Stepwise substitutions in a minibinder against a PepSY domain protein

The target is a PepSY domain-containing protein from Lacticaseibacillus.

Target sequence: MSSESSEVTQIEMIRIIKQFRQQGFQGKYGAMQRVAGSDHEYFVALTDAQTAMTGLFRIDLTSNQIEFQYMLDEDHVFAAD

Starting binder sequence: SITLKDVVDAVQAFMEQLKVMIRRGVKSERIRRRIRNMIRFLENFAKGASEEERRVIRSWIKILRRVLRILRRQ

The two are predicted to dock like this:
């Protein structure tokens, strides 16, 4: 009984949000998706509350590295894997 | 460790994910499974929570249960 391959669990979601906040990111979190083939890397959509612009980020929970990828033009992500 | 703020942030992110799933036509039973999993998590977190925290968590569970009922009719 596994979750969908790319969907994050509640614990993963909490760890991701906590790490983003710890590194000073603020905003509204959108879709989160596990990177294919990984158990510790995730794509995260984050919308800045003031500008309403949404960026896609990649986080590695083993290294705690957060890398901006590119801007999104909507509040949902992962149109394709 | 996990705080109530952490949990609320996660539930709010989940609510946004629900909106996307509904817009994209994800099957109702798949969405309902995700909601039940979130409710189970919230219930477990509430076991160790203060009385004030439990009230907040229960209000979110109530919202999620209403969404479940709406989706079951589909």
């Amino acid at each position: 009984m596994s979750s969908e391959s790319s969907e994050v669990t509640q614990i993963e979601m909490i760890r991701i949000i906590k790490q983003f906040r710890q590194q000073g990111f603020q905003g509204k979190y959108g879709a989160m998706q596990r990177v294919a083939g990984s158990d510790h890397e995730y794509f995260v959509a984050l919308t800045d509350a003031q500008t309403a612009m949404t960026g896609l980020f990649r986080i590695d929970l083993t290294s705690n590295q957060i890398e901006f990828q590119y801007m999104l033009d909507e509040d949902h992500v992962f149109a394709a894997d | 460790s996990i705080t109530l703020k952490d949990v609320v942030d996660a539930v709010q992110a989940f609510m946004e994910q629900l909106k996307v799933m509904i817009r994209r036509g994800v099957k109702s039973e798949r969405i309902r499974r995700r909601i039940r999993n979130m409710i189970r998590f919230l219930e477990n977190f509430a076991k160790g929570a203060s009385e004030e925290e439990r009230r907040v968590i229960r209000s979110w569970i109530k919202i999620l249960r209403r969404v479940l009922r709406i989706l079951r009719r589909q």

Every structure and binding outcome here is computed, and nothing has been measured.

The first step is D9K/R34H. Binder D9, in helix 1, lies against target I17 and forms a salt bridge with R21, while binder R34, in helix 2, pairs with target E7. The calculation strongly disfavors the variant and cannot place it reliably. Lysine would face R21 with a like charge, and histidine is a shorter, mostly uncharged partner for E7, so either could be responsible.

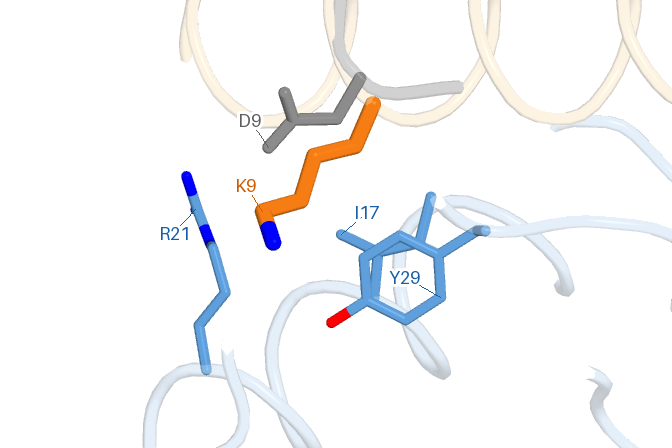
D9K, overlaid on the earlier pose near target I17, R21 and Y29, with the old side chain gray, the new one orange and target residues blue. Only one of the repeated predictions is pictured each time, with dashes for its possible hydrogen bonds; the text follows the consensus of the predictions, so the two can differ.

Next comes K5H/E16F/F41R. Binder K5 rests against target R21 despite their like charges, E16 grazes the target's K28–G30 strand, and F41, in helix 2, covers target Q10, I11 and I14. This is predicted to be very harmful, and no dependable complex emerges. Putting a charge against two isoleucines is a plausible cause, though not one tested alone here.

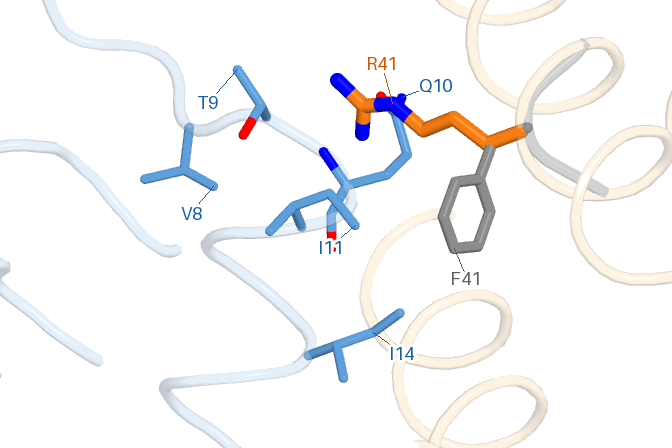
F41R, overlaid on the earlier pose near target Q10, I11 and I14.

In D6P/R23K, the binder's D6 has been bridging target K18 and R21, and its R23 pairing with target D75. The change is predicted to be severely deleterious, with the binding mode left uncertain. Lysine keeps the charge at 23, so I suspect the proline, which removes a carboxylate and can distort helix 1.

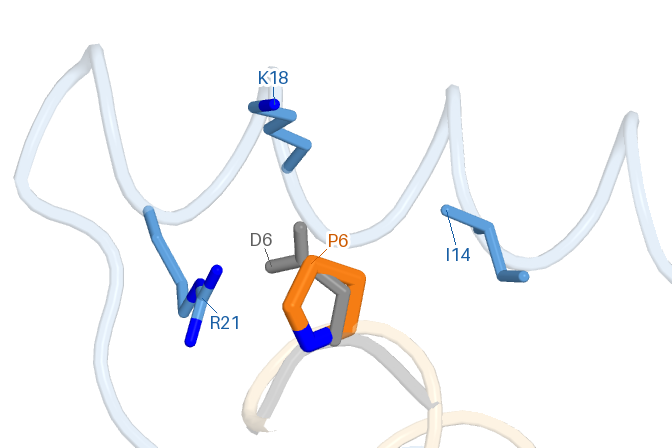
D6P, overlaid on the earlier pose near target I14, K18 and R21.

S1R/E16S/F41G changes the binder's first residue, whose backbone hydrogen-bonds to target K18, along with the lightly engaged E16 and the ring over target Q10, I11 and I14. The combination is heavily disfavored by the calculation and has no trustworthy pose. Glycine would leave that patch uncovered and loosen helix 2, although the other substitutions may contribute.

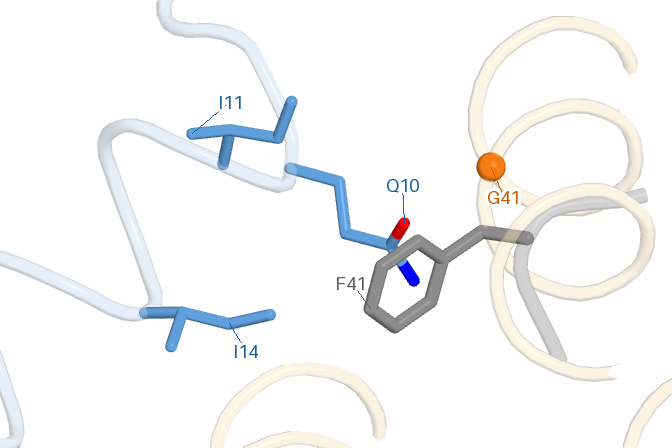
F41G beside target Q10, I11 and I14.

D6E/D9N/R34D alters the binder aspartates that engage target K18 and R21, plus the arginine paired with target E7. The prediction is that this is very harmful, and the docking becomes unreliable. Glutamate keeps its charge with a longer reach, but N9 is uncharged and D34 would repel E7, so poorer charge matching is a reasonable reading.

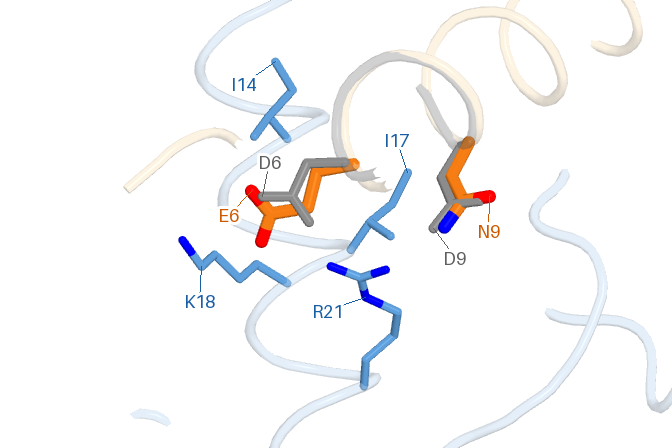
D6E and D9N, overlaid on the earlier pose near target I14, I17, K18 and R21.

With D6I/R34H, the binder again trades residues that pair with target K18 and R21 and with target E7. The calculation disfavors it by a wide margin and finds no convincing arrangement. Isoleucine cannot form salt bridges and histidine does so poorly, which probably weakens the hold of both helices.

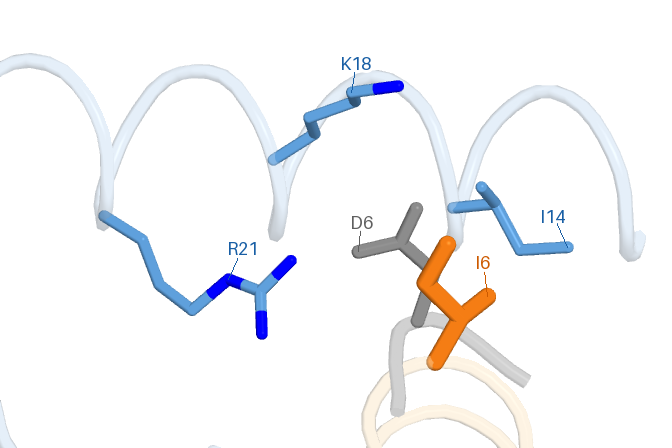
D6I, overlaid on the earlier pose near target I14, K18 and R21.

F41S changes only the binder ring that lies over target Q10, I11 and I14. It is predicted to be highly deleterious, leaving no well-defined complex. Here the loss belongs to one position. A small polar side chain presumably cannot replace the broad nonpolar surface that phenylalanine offers the isoleucines.

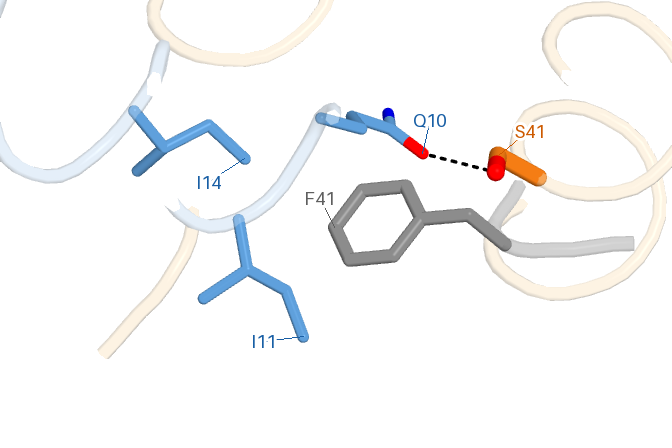
F41S beside target Q10, I11 and I14.

E16V/F41R replaces that same binder ring and the glutamate at the edge of target K28–G30. The calculation comes out firmly against it, again without a credible pose. Arginine is large, so bulk alone seems insufficient at 41, though V16 clouds the comparison. The starting design remains the baseline.

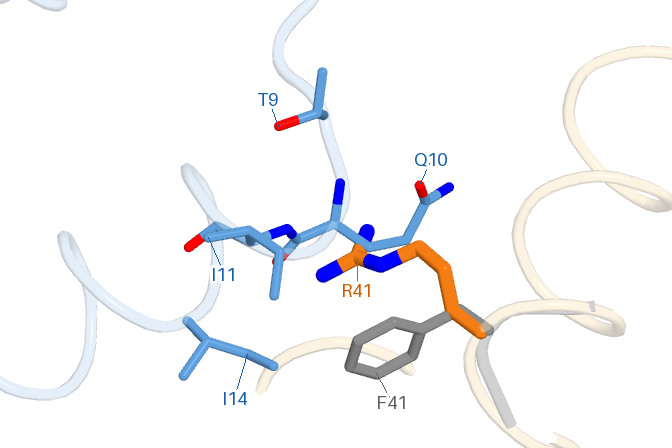
F41R, overlaid on the earlier pose near target T9, Q10, I11 and I14.

Q17S shortens a side chain in binder helix 1 that leans on target A31. This substitution is predicted to be highly beneficial and becomes the baseline. Serine keeps the A31 contact and adds a hydrogen bond to the backbone of target M32. Binder F14 now meets target M13, E16 settles against G30, and R23 bonds to the D75 backbone. The short hydroxyl side chain probably lets the helix sit more snugly along the strand.

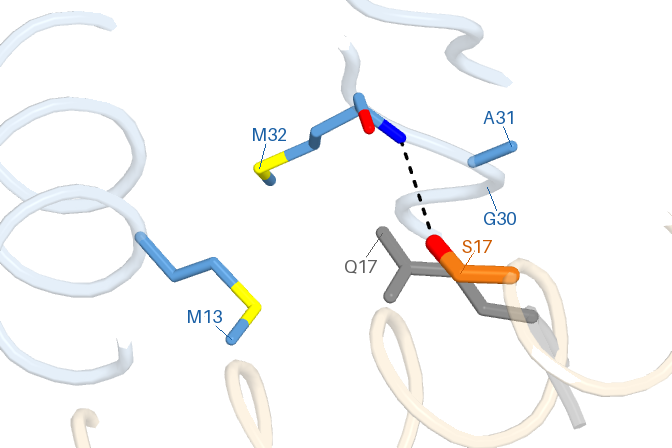
Q17S beside target M13, G30, A31 and M32.

The next step is K5R/A10L. Binder K5 sits against target R21, and A10 now only skims target M13, I14 and I17. The pair is favored by the calculation, and both are carried forward. L10 nestles against target Q10, M13 and I14, while R5 keeps the same like-charge contact. Binder D9 gains target Y29, though F14 loses M13 and F41 loses I11. Leucine filling a nonpolar gap is the likelier explanation, but it is not isolated.

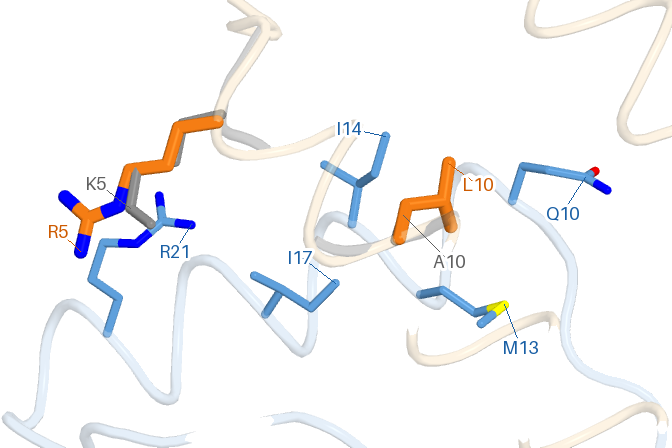
A10L and K5R beside target Q10, M13, I14, I17 and R21.

In S17N/M38H/L68I, binder S17 has been bonding to the target M32 backbone, M38 resting on target Q10, and L68, in helix 3, making no lasting target contact. The set is predicted to be very harmful. N17 retains the backbone bond and touches A31, but H38 hardly reaches Q10, and binder R24 loses its hydrogen bond to target Q33. Meanwhile binder E16 gains a salt bridge to target K28, and F41 regains I11. These mixed changes do not readily explain so large a drop.

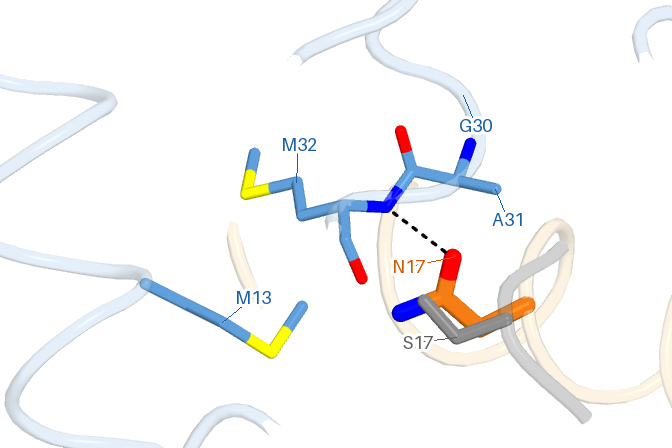
S17N beside target M13, G30, A31 and M32.

E16A trims the binder glutamate lying against target G30. It is predicted to be neutral, and the baseline stays. Alanine makes the same contact, suggesting that the carboxylate contributes little.

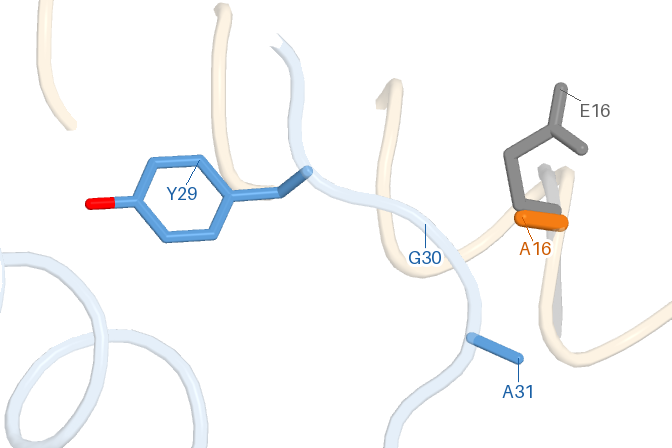
E16A beside target Y29, G30 and A31.

R23K alone swaps the binder arginine that hydrogen-bonds to the backbone of target D75. The calculation finds it harmless but no improvement, so it is not kept. Lysine forms a salt bridge with D75; elsewhere, binder R33 pairs with target E4 and R34 loses a bond to the target V8 backbone. Either cation seems to serve, which strengthens the suspicion of proline in D6P/R23K.

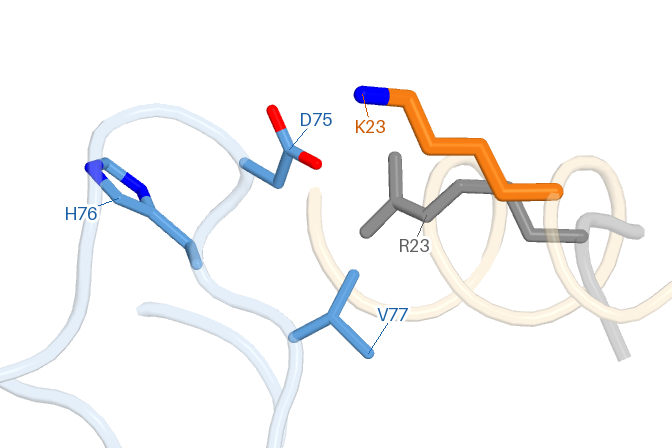
R23K beside target D75, H76 and V77.

D6N/R33I takes the charges from binder D6, paired with target K18 and R21, and binder R33, paired with target E7. A large deleterious effect is predicted, and the pose is no longer dependable. Asparagine is close to aspartate in shape, which points toward lost charge, but the blame cannot be divided between the sites.

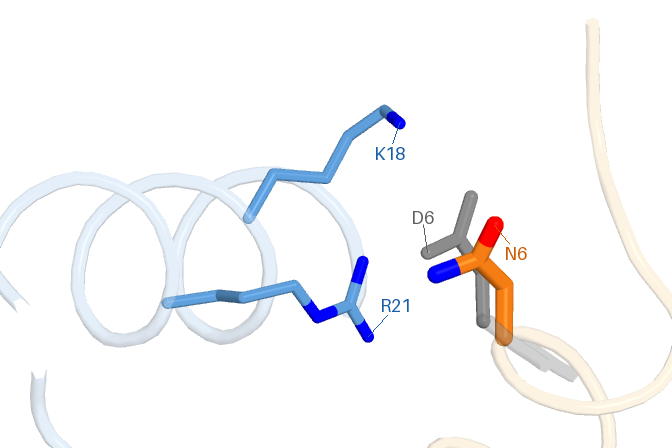
D6N, overlaid on the earlier pose near target K18 and R21.

E16A/S17T/M38Q changes the binder residues that touch target G30, the M32 backbone and Q10, respectively. Together they are predicted to be helpful, and they become the baseline. A16 and T17 preserve the earlier contacts, while Q38 both lies against Q10 and hydrogen-bonds to it. That amide pairing, unavailable to methionine, could explain the gain, though M38Q is not tested alone.

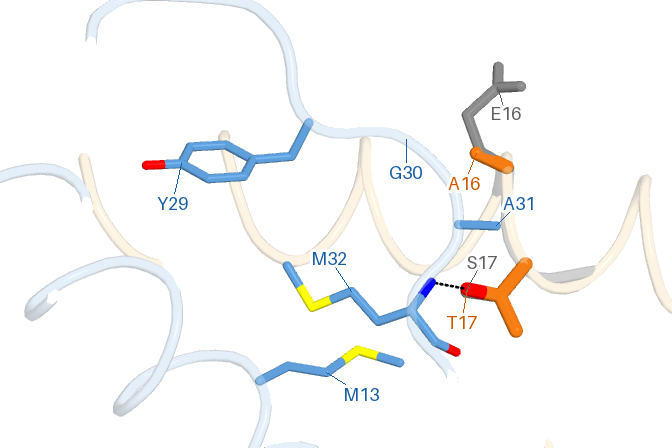
S17T and E16A beside target M13, Y29, G30, A31 and M32.

T17S/N37D involves the binder hydroxyl bonded to the target M32 backbone and an asparagine that just brushes target Q10. The result is predicted to be neutral, leaving the baseline in place. Serine holds the bond and D37 stays peripheral. Binder V20 slips from target A31 and Q38 lies less closely against Q10, apparently at little cost.

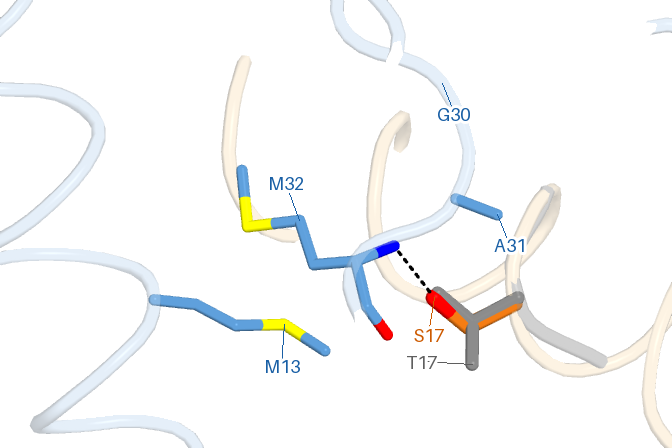
T17S beside target M13, G30, A31 and M32.

T17Y/R23K/Q38S replaces the binder's partners for the target M32 backbone, D75 and Q10. It is sharply disfavored by the calculation, with no reliable placement. Since K23 was tolerated earlier, the likelier causes are tyrosine crowding the strand and serine falling short of Q10.

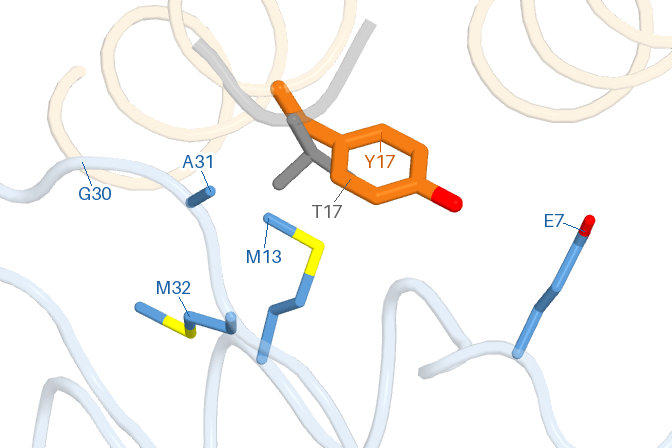
T17Y beside target E7, M13, G30, A31 and M32.

In Q12S/T17S/M21Y, binder Q12 has been touching target K28, T17 bonding to the M32 backbone, and M21 making no steady target contact. The calculation sees little difference, and the baseline holds. S12 bonds to the backbone of target Y29, S17 keeps its bond, and Y21 only grazes target S6–V8 and M32. Binder A16 gains target A31, but V20 loses it, R34 loses its V8 bond and Q38 loosens against Q10. The gains and losses may simply cancel.

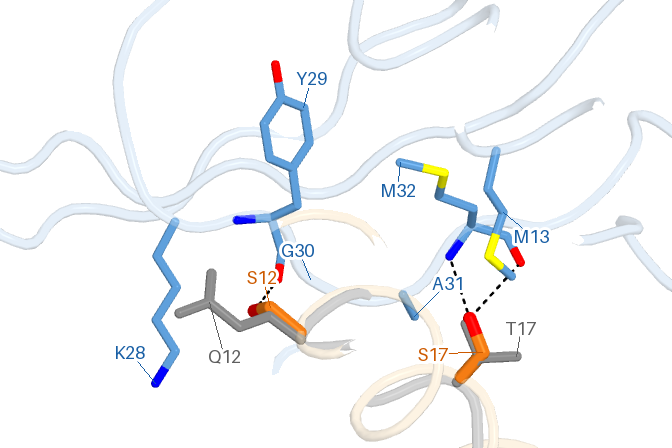
T17S and Q12S beside target M13, K28, Y29, G30, A31 and M32.

Q12S/T17S changes the same binder contacts with target K28 and M32 while leaving M21 alone. It too is predicted to be neutral and is not adopted. The serines bond to the Y29 and M32 backbones, and A16, V20 and Q38 shift as before, while binder R33 loses its salt bridge to target E7. The similar outcome suggests that M21Y added little.

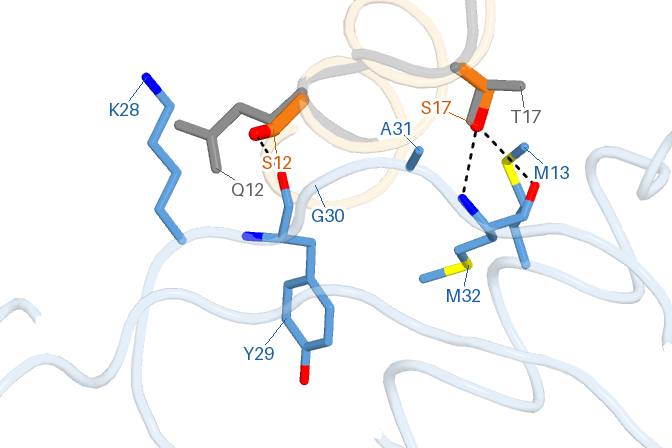
T17S and Q12S beside target M13, K28, Y29, G30, A31 and M32.

The best design overall carries K5R/A10L/E16A/Q17T/M38Q relative to the start. The calculation favors it strongly over the starting binder and models its interface with confidence.

Final binder sequence: SITLRDVVDLVQAFMATLKVMIRRGVKSERIRRRIRNQIRFLENFAKGASEEERRVIRSWIKILRRVLRILRRQ

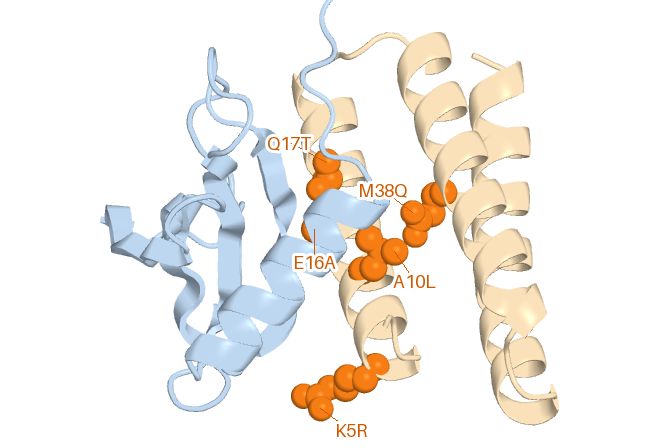
The final complex, with the target pale blue, the binder pale orange and side chains that differ from the start as orange spheres.

For this target, the predictions favor nonpolar cover for the helix bearing Q10, M13 and I14, supplied by binder F41 and L10. The evidence is firmest at 41, where serine alone is very harmful and variants with glycine or arginine fare similarly. Along the target strand, they favor a small hydroxyl side chain, serine or threonine, at binder 17 to bond to the M32 backbone. Glutamine there is much poorer, and asparagine and tyrosine appear only in strongly disfavored combinations. Glutamine at binder 38 looks a suitable partner for target Q10.

Around these contacts, the predictions favor matched charges: binder D6 and D9 facing target K18 and R21, binder R33 and R34 near target E7, and arginine or lysine at binder 23 facing target D75. Every variant altering 6, 9, 33 or 34 is strongly disfavored, though always with other substitutions present, so their individual weights are unknown. Binder 12, 16, 21 and 37 tolerate some change. The calculations argue against exposing the target's nonpolar patch, crowding its strand, or stripping the charges that flank them.